# A minibinder against a putative auto-transporter adhesin head domain

The target, a putative auto-transporter adhesin head GIN domain-containing protein from the Erythrobacter/Porphyrobacter group, has this sequence: MTSVLVHRIPMFGSLAVSACALSACEGGNMQINGQEGVPLSQLEMTGAVPSEVVLASGDTVIVSDGTTFSVKVEGTDTDSLRFVRDGAVIGVTRVDGWEGEPNATVRITMPPPREVVIAGSGTIRAQSLAPTADVSIGGAGTVEFGRVAAEKLGINIGGSGTVRGAGTARQLEVLIGGTGDVAMPGLKAESAEVSIGGNGDVEFASDGTVEANIGGAGDVKVSGSAKCTVNSFGSGTLTCSPAAALPAPAAAAAPAVPVAPARTAQ

The starting design is an 84-residue minibinder: MVRIEVELPDGVEVIIDDDGDVTIKTPDGEEIKFRSRRIRAKESDIVEKFIITFYHDNRKHFVVIEIDKDGNYEVHYAASPRRR

The site runs across a row of target strands and their adjoining loops. Its small residues, among them A119, G138 and G158, leave the backbone exposed, and acidic ones such as E52, E115, D134, E173 and E193 lie alongside. The binder meets this surface with strands 4 to 7 and nearby loops.

Every structure and outcome described here is computed, and none is measured. Each mutant is compared with the baseline, the best design up to that point. Residues belong to the binder unless marked as the target's.

## The central strands and their flanks

The first mutant combines A41→F and F62→H. A41 only grazes target M30 and A56, while F62, on strand 6, rests against target S136, N156, I157, G158 and L175. The pair is predicted to impair binding, and no reliable pose emerges. Either the added bulk at 41 or the more polar ring at 62 could be responsible.

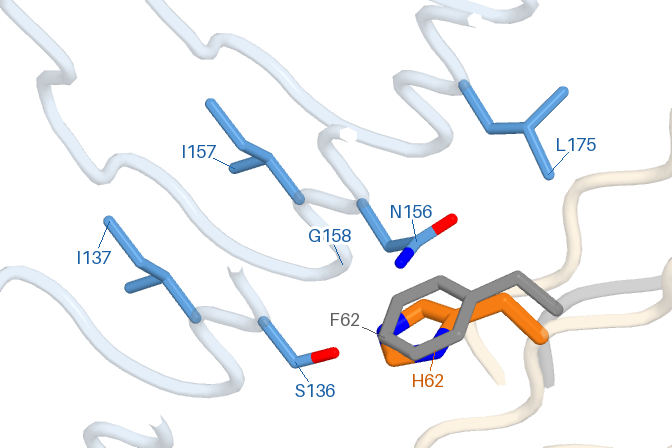
F62→H, with the old side chain in gray, the new one in orange and target residues, including S136, N156, I157 and L175, in blue. In every panel, a dashed line is a polar contact in that particular model; only those that persist from model to model count as bonds in the text.

K60→A shortens a strand 6 lysine that forms a salt bridge with target D134, hydrogen-bonds to target N156 and lies against target E173 and L175. The result is a large predicted loss, with no dependable placement of the binder. Alanine has neither charge nor reach, which suggests that the lysine anchors this acidic patch.

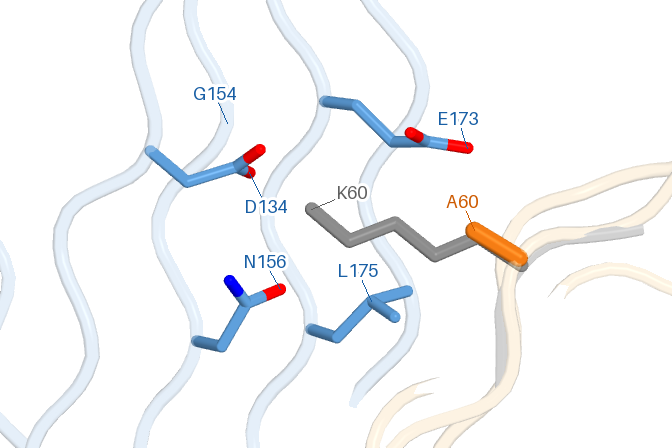
K60→A near target D134, N156, E173 and L175, with the mutant laid onto the earlier design's pose.

Next come I39→V, Y55→N, E66→R and P81→L. I39 packs against target V54 and A119, and P81 against target E193 and N213. E66 skims target G138, and Y55 has no consistent partner. This mutant is expected to be a much weaker binder. Its pose is uncertain, so the cause cannot be traced to any one swap.

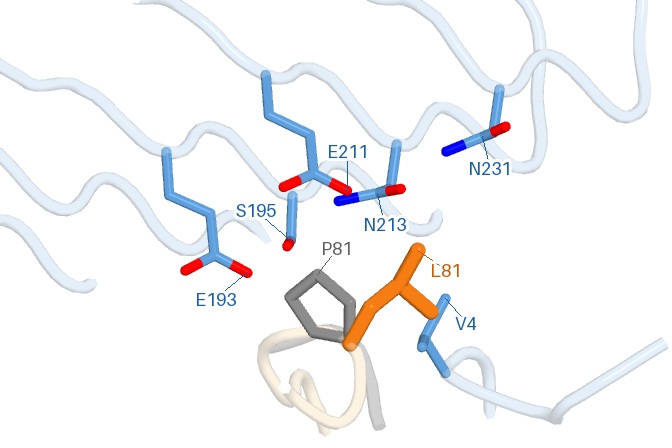
P81→L beside target E193, S195, E211 and N213.

R37→H and K60→Y replace two basic residues: the arginine that pairs with target E52 and E115 and touches target V117, and the lysine that pairs with target D134. The mutant is far inferior by the score and has no convincing pose. Lost charge complementarity is a plausible cause, though the change at 60 might suffice, given the alanine result.

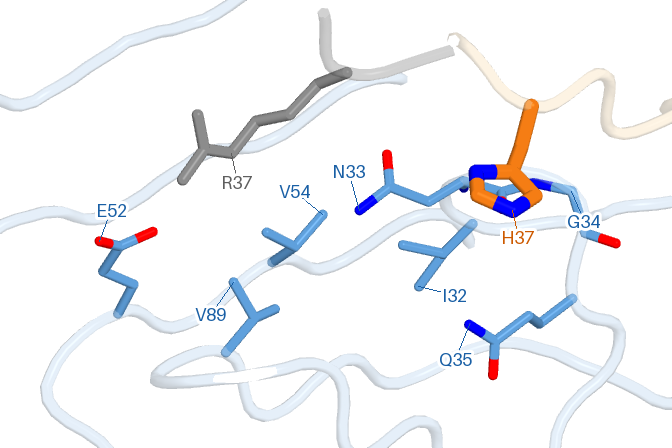
R37→H near target N33, E52 and V54, with the mutant laid onto the earlier design's pose.

Another mutant carries R40→A, E43→D, K49→R and R83→Y. R40 touches target N29 and pairs backbone to backbone with target Q31, and E43 hydrogen-bonds to target S121. K49 bonds to the backbone of target A119 and G138, and R83 forms a salt bridge with target E193. Predicted binding is essentially unchanged, and the starting design remains the baseline. In a shifted pose, R49 keeps the bond to target A119, but A40 and D43 make only glancing contact and Y83 none that lasts. The contacts do not explain why so much can be given up.

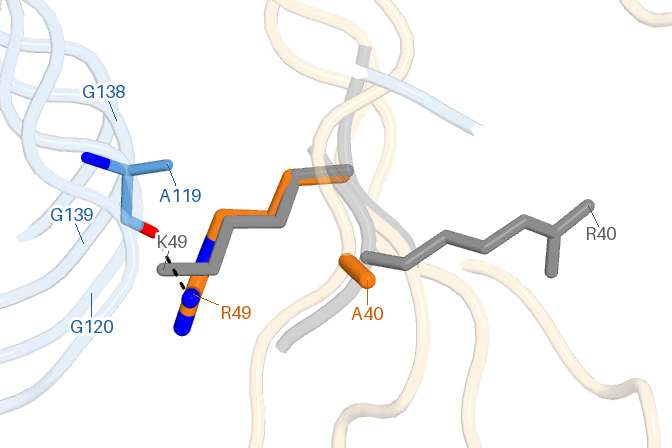
R40→A and K49→R, with target A119, G120, G138 and G139 drawn and the old binder laid onto the new pose.

## The glycine-rich surface under positions 76 and 62

On strand 7, H76 lies on target G158 and hydrogen-bonds to its backbone. H76→T is predicted to improve binding and becomes the baseline. The threonine touches target G158 and G177, and the binder shifts so that Y55 bonds to target E173. Some packing by V64 and A78 disappears, as does the bond from the A79 backbone to target S195. The benefit may come from this resettling as much as from the threonine's own contacts.

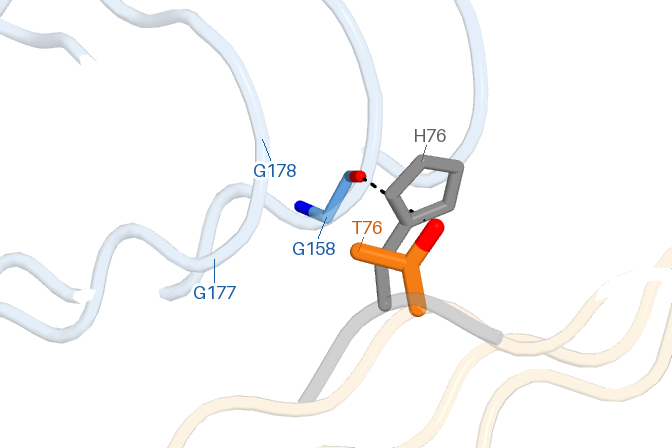
H76→T with target G158, G177 and G178.

F62→Y adds a hydroxyl to the ring that now covers target S136, N156, I157 and G158. The mutant is expected to bind much more weakly. Tyrosine keeps those contacts and gains a hydrogen bond to the backbone of target I137, but the pose moves, costing the packing of K49 on target A119 and of V64 on target G138. Accommodating the hydroxyl seems to cost more than its bond returns.

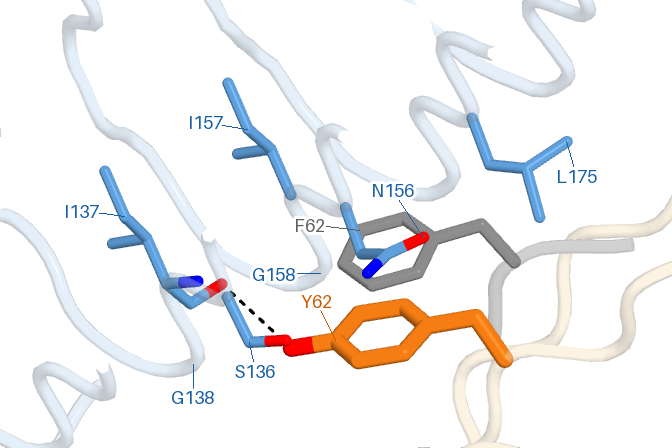
F62→Y among target S136, I137, N156, I157 and G158.

F62→M changes the same ring, together with A79→S at a residue that only brushes target L175 and S195. The predicted loss is large. M62 misses target S136, and S79 remains marginal. As the binder shifts, R37 picks up target N33 while R40 loses its hold on target Q31. A flexible chain may fit this shallow surface less well than a flat ring, although the serine's effect is not isolated.

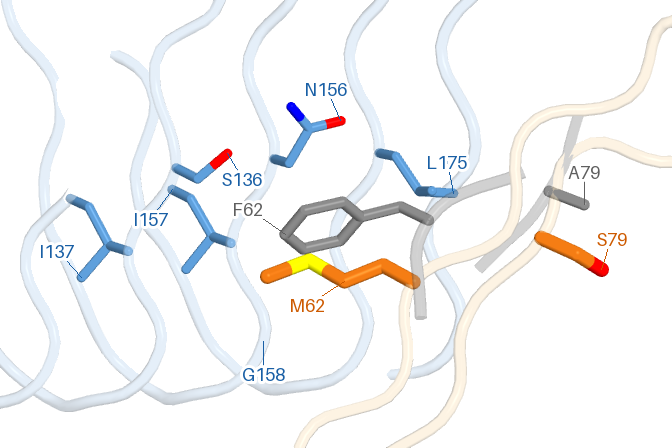
F62→M, made together with A79→S, near target S136, N156, I157 and G158.

## Strand 4 and the far side of the interface

R37→V and T76→V replace the arginine paired with target E52 and E115 and the threonine on target G158 and G177. Together they are predicted to impair binding severely. The binder adopts a different pose, with V37 on target A119 and V76 without a stable partner. These short, branched side chains may be unable to hold the original arrangement.

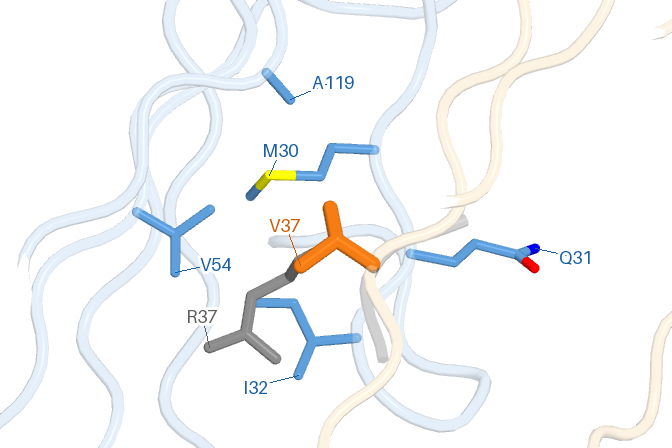
R37→V with target I32, V54 and A119, the old binder laid onto the new pose.

R37→L and T76→Y replace the same two residues, again giving up the arginine's salt bridges. This mutant is superior by the score and is carried forward. L37 packs on target V54, and Y76 spreads over target G158, G159 and G178. With a shift in pose, I39 gains target I32 and A56 and the K42 backbone bonds to target D96, while Y55 loses its bond to target E173. Position 37 evidently need not be charged. Leucine suits a nonpolar neighbor and a flat ring can lie close to glycine backbone, but the two swaps share the credit.

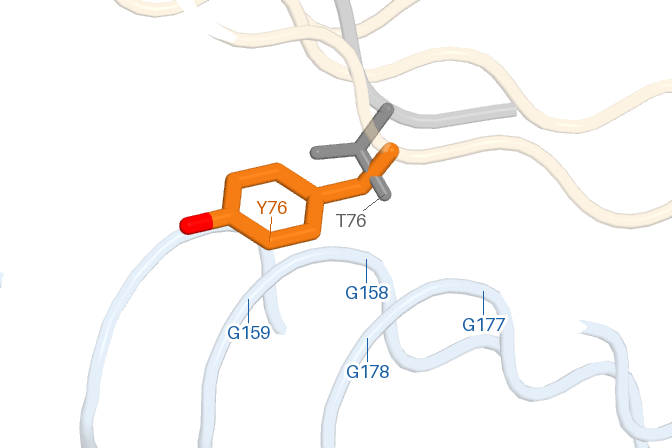
T76→Y over target G158, G159, G177 and G178.

In this baseline A41, in the loop after strand 4, packs against target M30. A41→L is expected to give a weaker binder. The leucine contacts target A119 instead, and the shifted binder loses a bond from R38 to target N33, the backbone pairing of R40 with target Q31 and the contact of I39 with target I32. In this setting, the larger side chain appears to disturb the strand pairing.

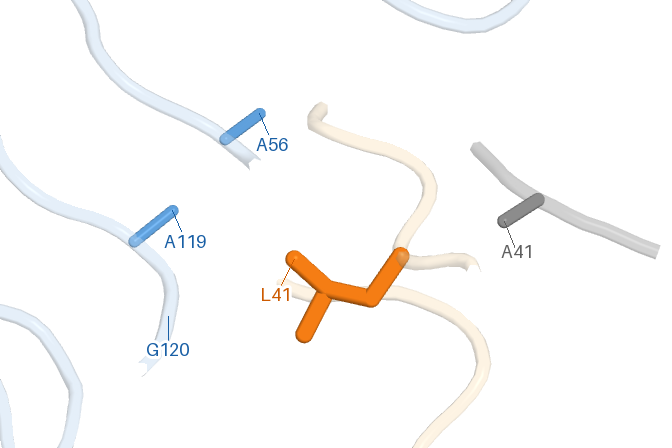
A41→L near target A56, A119 and G120, with the old binder laid onto the new pose.

A41→L is then combined with V12→I, R38→H and P81→S. A41 touches target M30, V12 has no regular contact, R38 bonds through its backbone to target N33, and P81 rests on target E193 and N213. The combination is a predicted gain, and all four swaps enter the baseline. S81 hydrogen-bonds to target E193, E211 and N213. H38 preserves the backbone bonds, L41 makes only light contact and I12 stays clear of the target. K42 and E43 release target D96, and E43 returns to target G120 and S121. Serine's fit among polar partners is an attractive explanation, but it is not tested alone, and the leucine may simply be tolerated here.

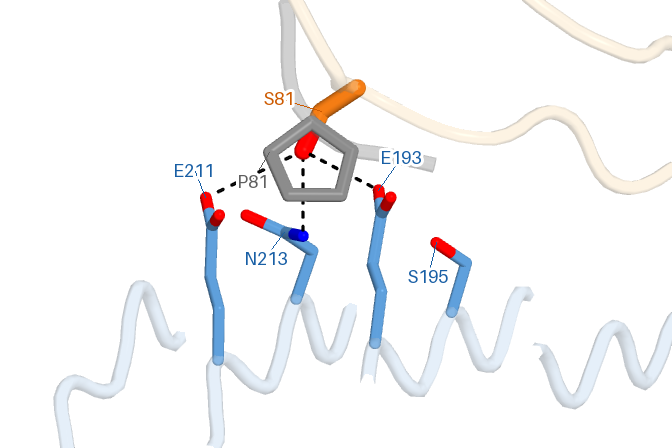
P81→S with target E193, S195, E211 and N213.

## The periphery and the binding face

F50→Y, G71→L, N72→F and R82→D all alter residues without a persistent target contact. The mutant is far inferior by the score and cannot be placed with confidence. Interface contacts offer no explanation. Replacing a glycine with leucine might strain the binder's own fold.

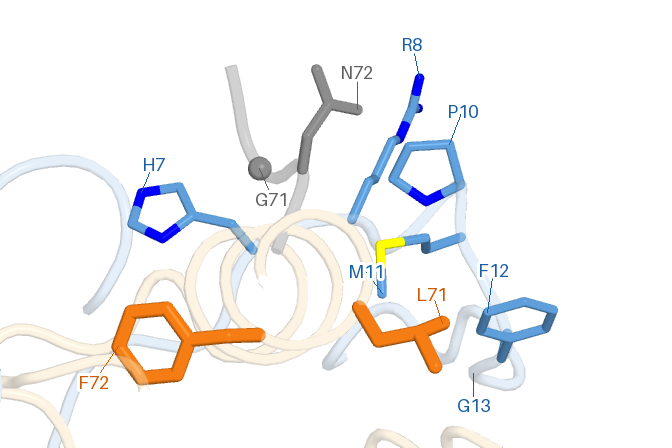
G71→L and N72→F with target residues including R8, P10, M11 and F12, the mutant laid onto the earlier design's pose.

The next set is D18→M, L37→H, I51→W and Y73→W. L37 sits on target V54 and V117, and I51 on target A119 and G138. D18 grazes target S18, while Y73 makes no steady contact. Predicted binding falls sharply, and no trustworthy pose is found. Histidine may suit the valines poorly, or tryptophan may crowd the space at 51, but these effects cannot be separated.

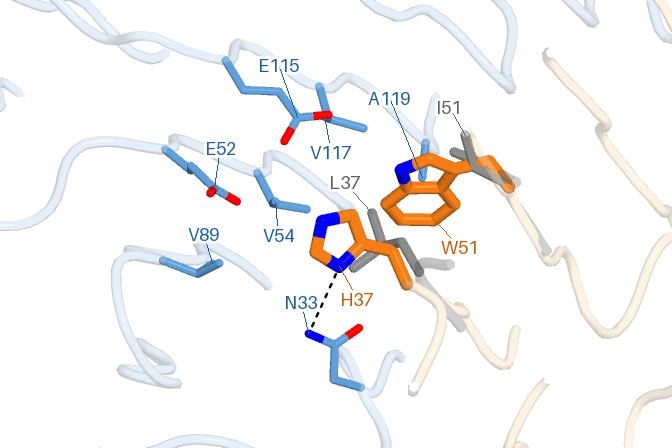
L37→H and I51→W near target E52, V54, V117 and A119.

D17→Y and F62→L change a residue with no lasting contact and the ring on target S136, N156 and I157. The mutant is expected to be a far weaker binder. Y17 finds no partner, and in the shifted pose L62 trades target S136 for target L175. Although two swaps are involved, the result again suggests that hydrophobicity alone cannot replace the shape of phenylalanine.

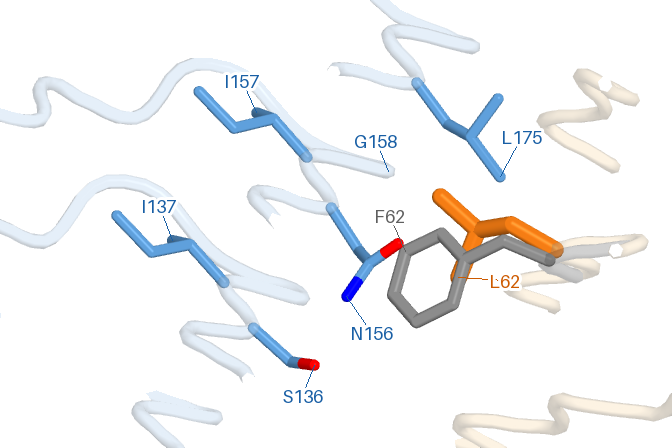
F62→L beside target S136, N156, I157 and L175.

D70→N and N72→D move a negative charge between two positions that do not regularly touch the target. The predicted effect is neutral, and the baseline stands. The pose shifts, but neither new residue engages the target, which probably explains the tolerance.

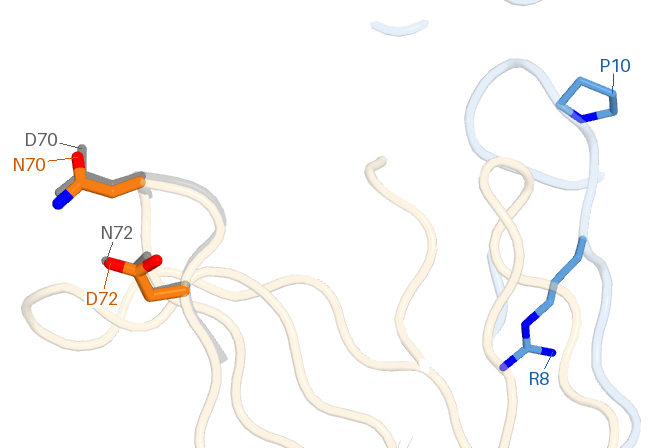
D70→N and N72→D, with target R8 and P10.

A79→I enlarges a strand 7 residue whose backbone, in this baseline, hydrogen-bonds to target S195. The swap is predicted to impair binding. That bond disappears, and the isoleucine only skims target L175 and S195. F62 gains target G158 as the pose moves, but Y76 loses target G159 and S81 its bond to target E211. The branched side chain probably keeps the strand from approaching closely.

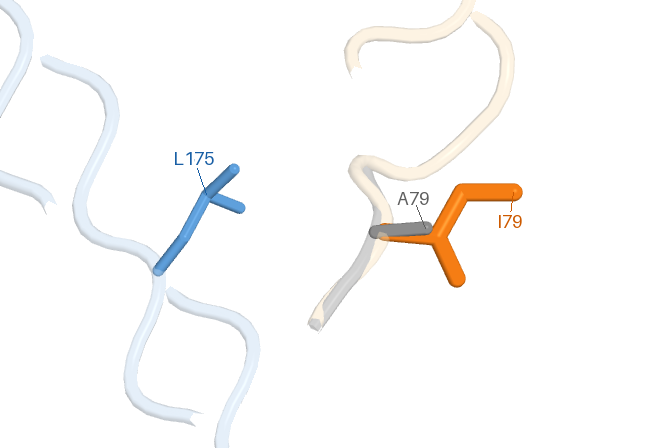
A79→I beside target L175.

## What the target asks of a binder

The best design overall carries V12→I, R37→L, R38→H, A41→L, H76→Y and P81→S. Its modelled interface is confident, and it is expected to be a much stronger binder than the starting design.

Its sequence is: MVRIEVELPDGIEVIIDDDGDVTIKTPDGEEIKFRSLHIRLKESDIVEKFIITFYHDNRKHFVVIEIDKDGNYEVYYAASSRRR

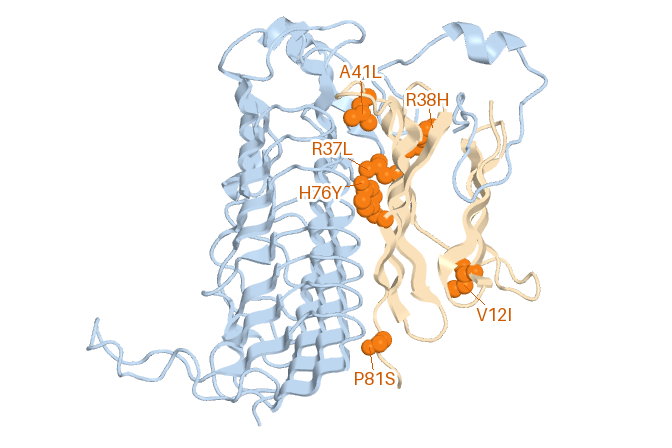
The final complex, with the target in pale blue, the binder in pale orange and side chains that differ from the start as orange spheres.

At the center, the predictions favor a long, positively charged side chain at 60, where lysine reaches target D134, N156 and E173, and a plain phenylalanine at 62. Every mutant that changes either residue is a predicted loss, with K60→A and F62→Y each tested alone.

Along strand 4, the favored design pairs the backbone at 38 and 40 with target N33 and Q31 and supplies aliphatic packing from L37 and I39, while R35 takes over the salt bridges to target E52 and E115. I51 and V64 cover small target residues, though neither is tested alone. E43 and K49 add hydrogen bonds but appear to accept similar residues. Toward the other end, the predictions favor tyrosine over the target glycines at 76, a small residue at 79, and serine at 81 among target E193, E211 and N213. The tyrosine and serine are supported only in combination with other swaps.

The predictions argue against removing the lysine at 60, adding a hydroxyl at 62 and adding bulk at 79. Bulk at 41 is risky and depends on the accompanying swaps. On this surface, an extra contact appears to be worth little if making it displaces the neighboring ones.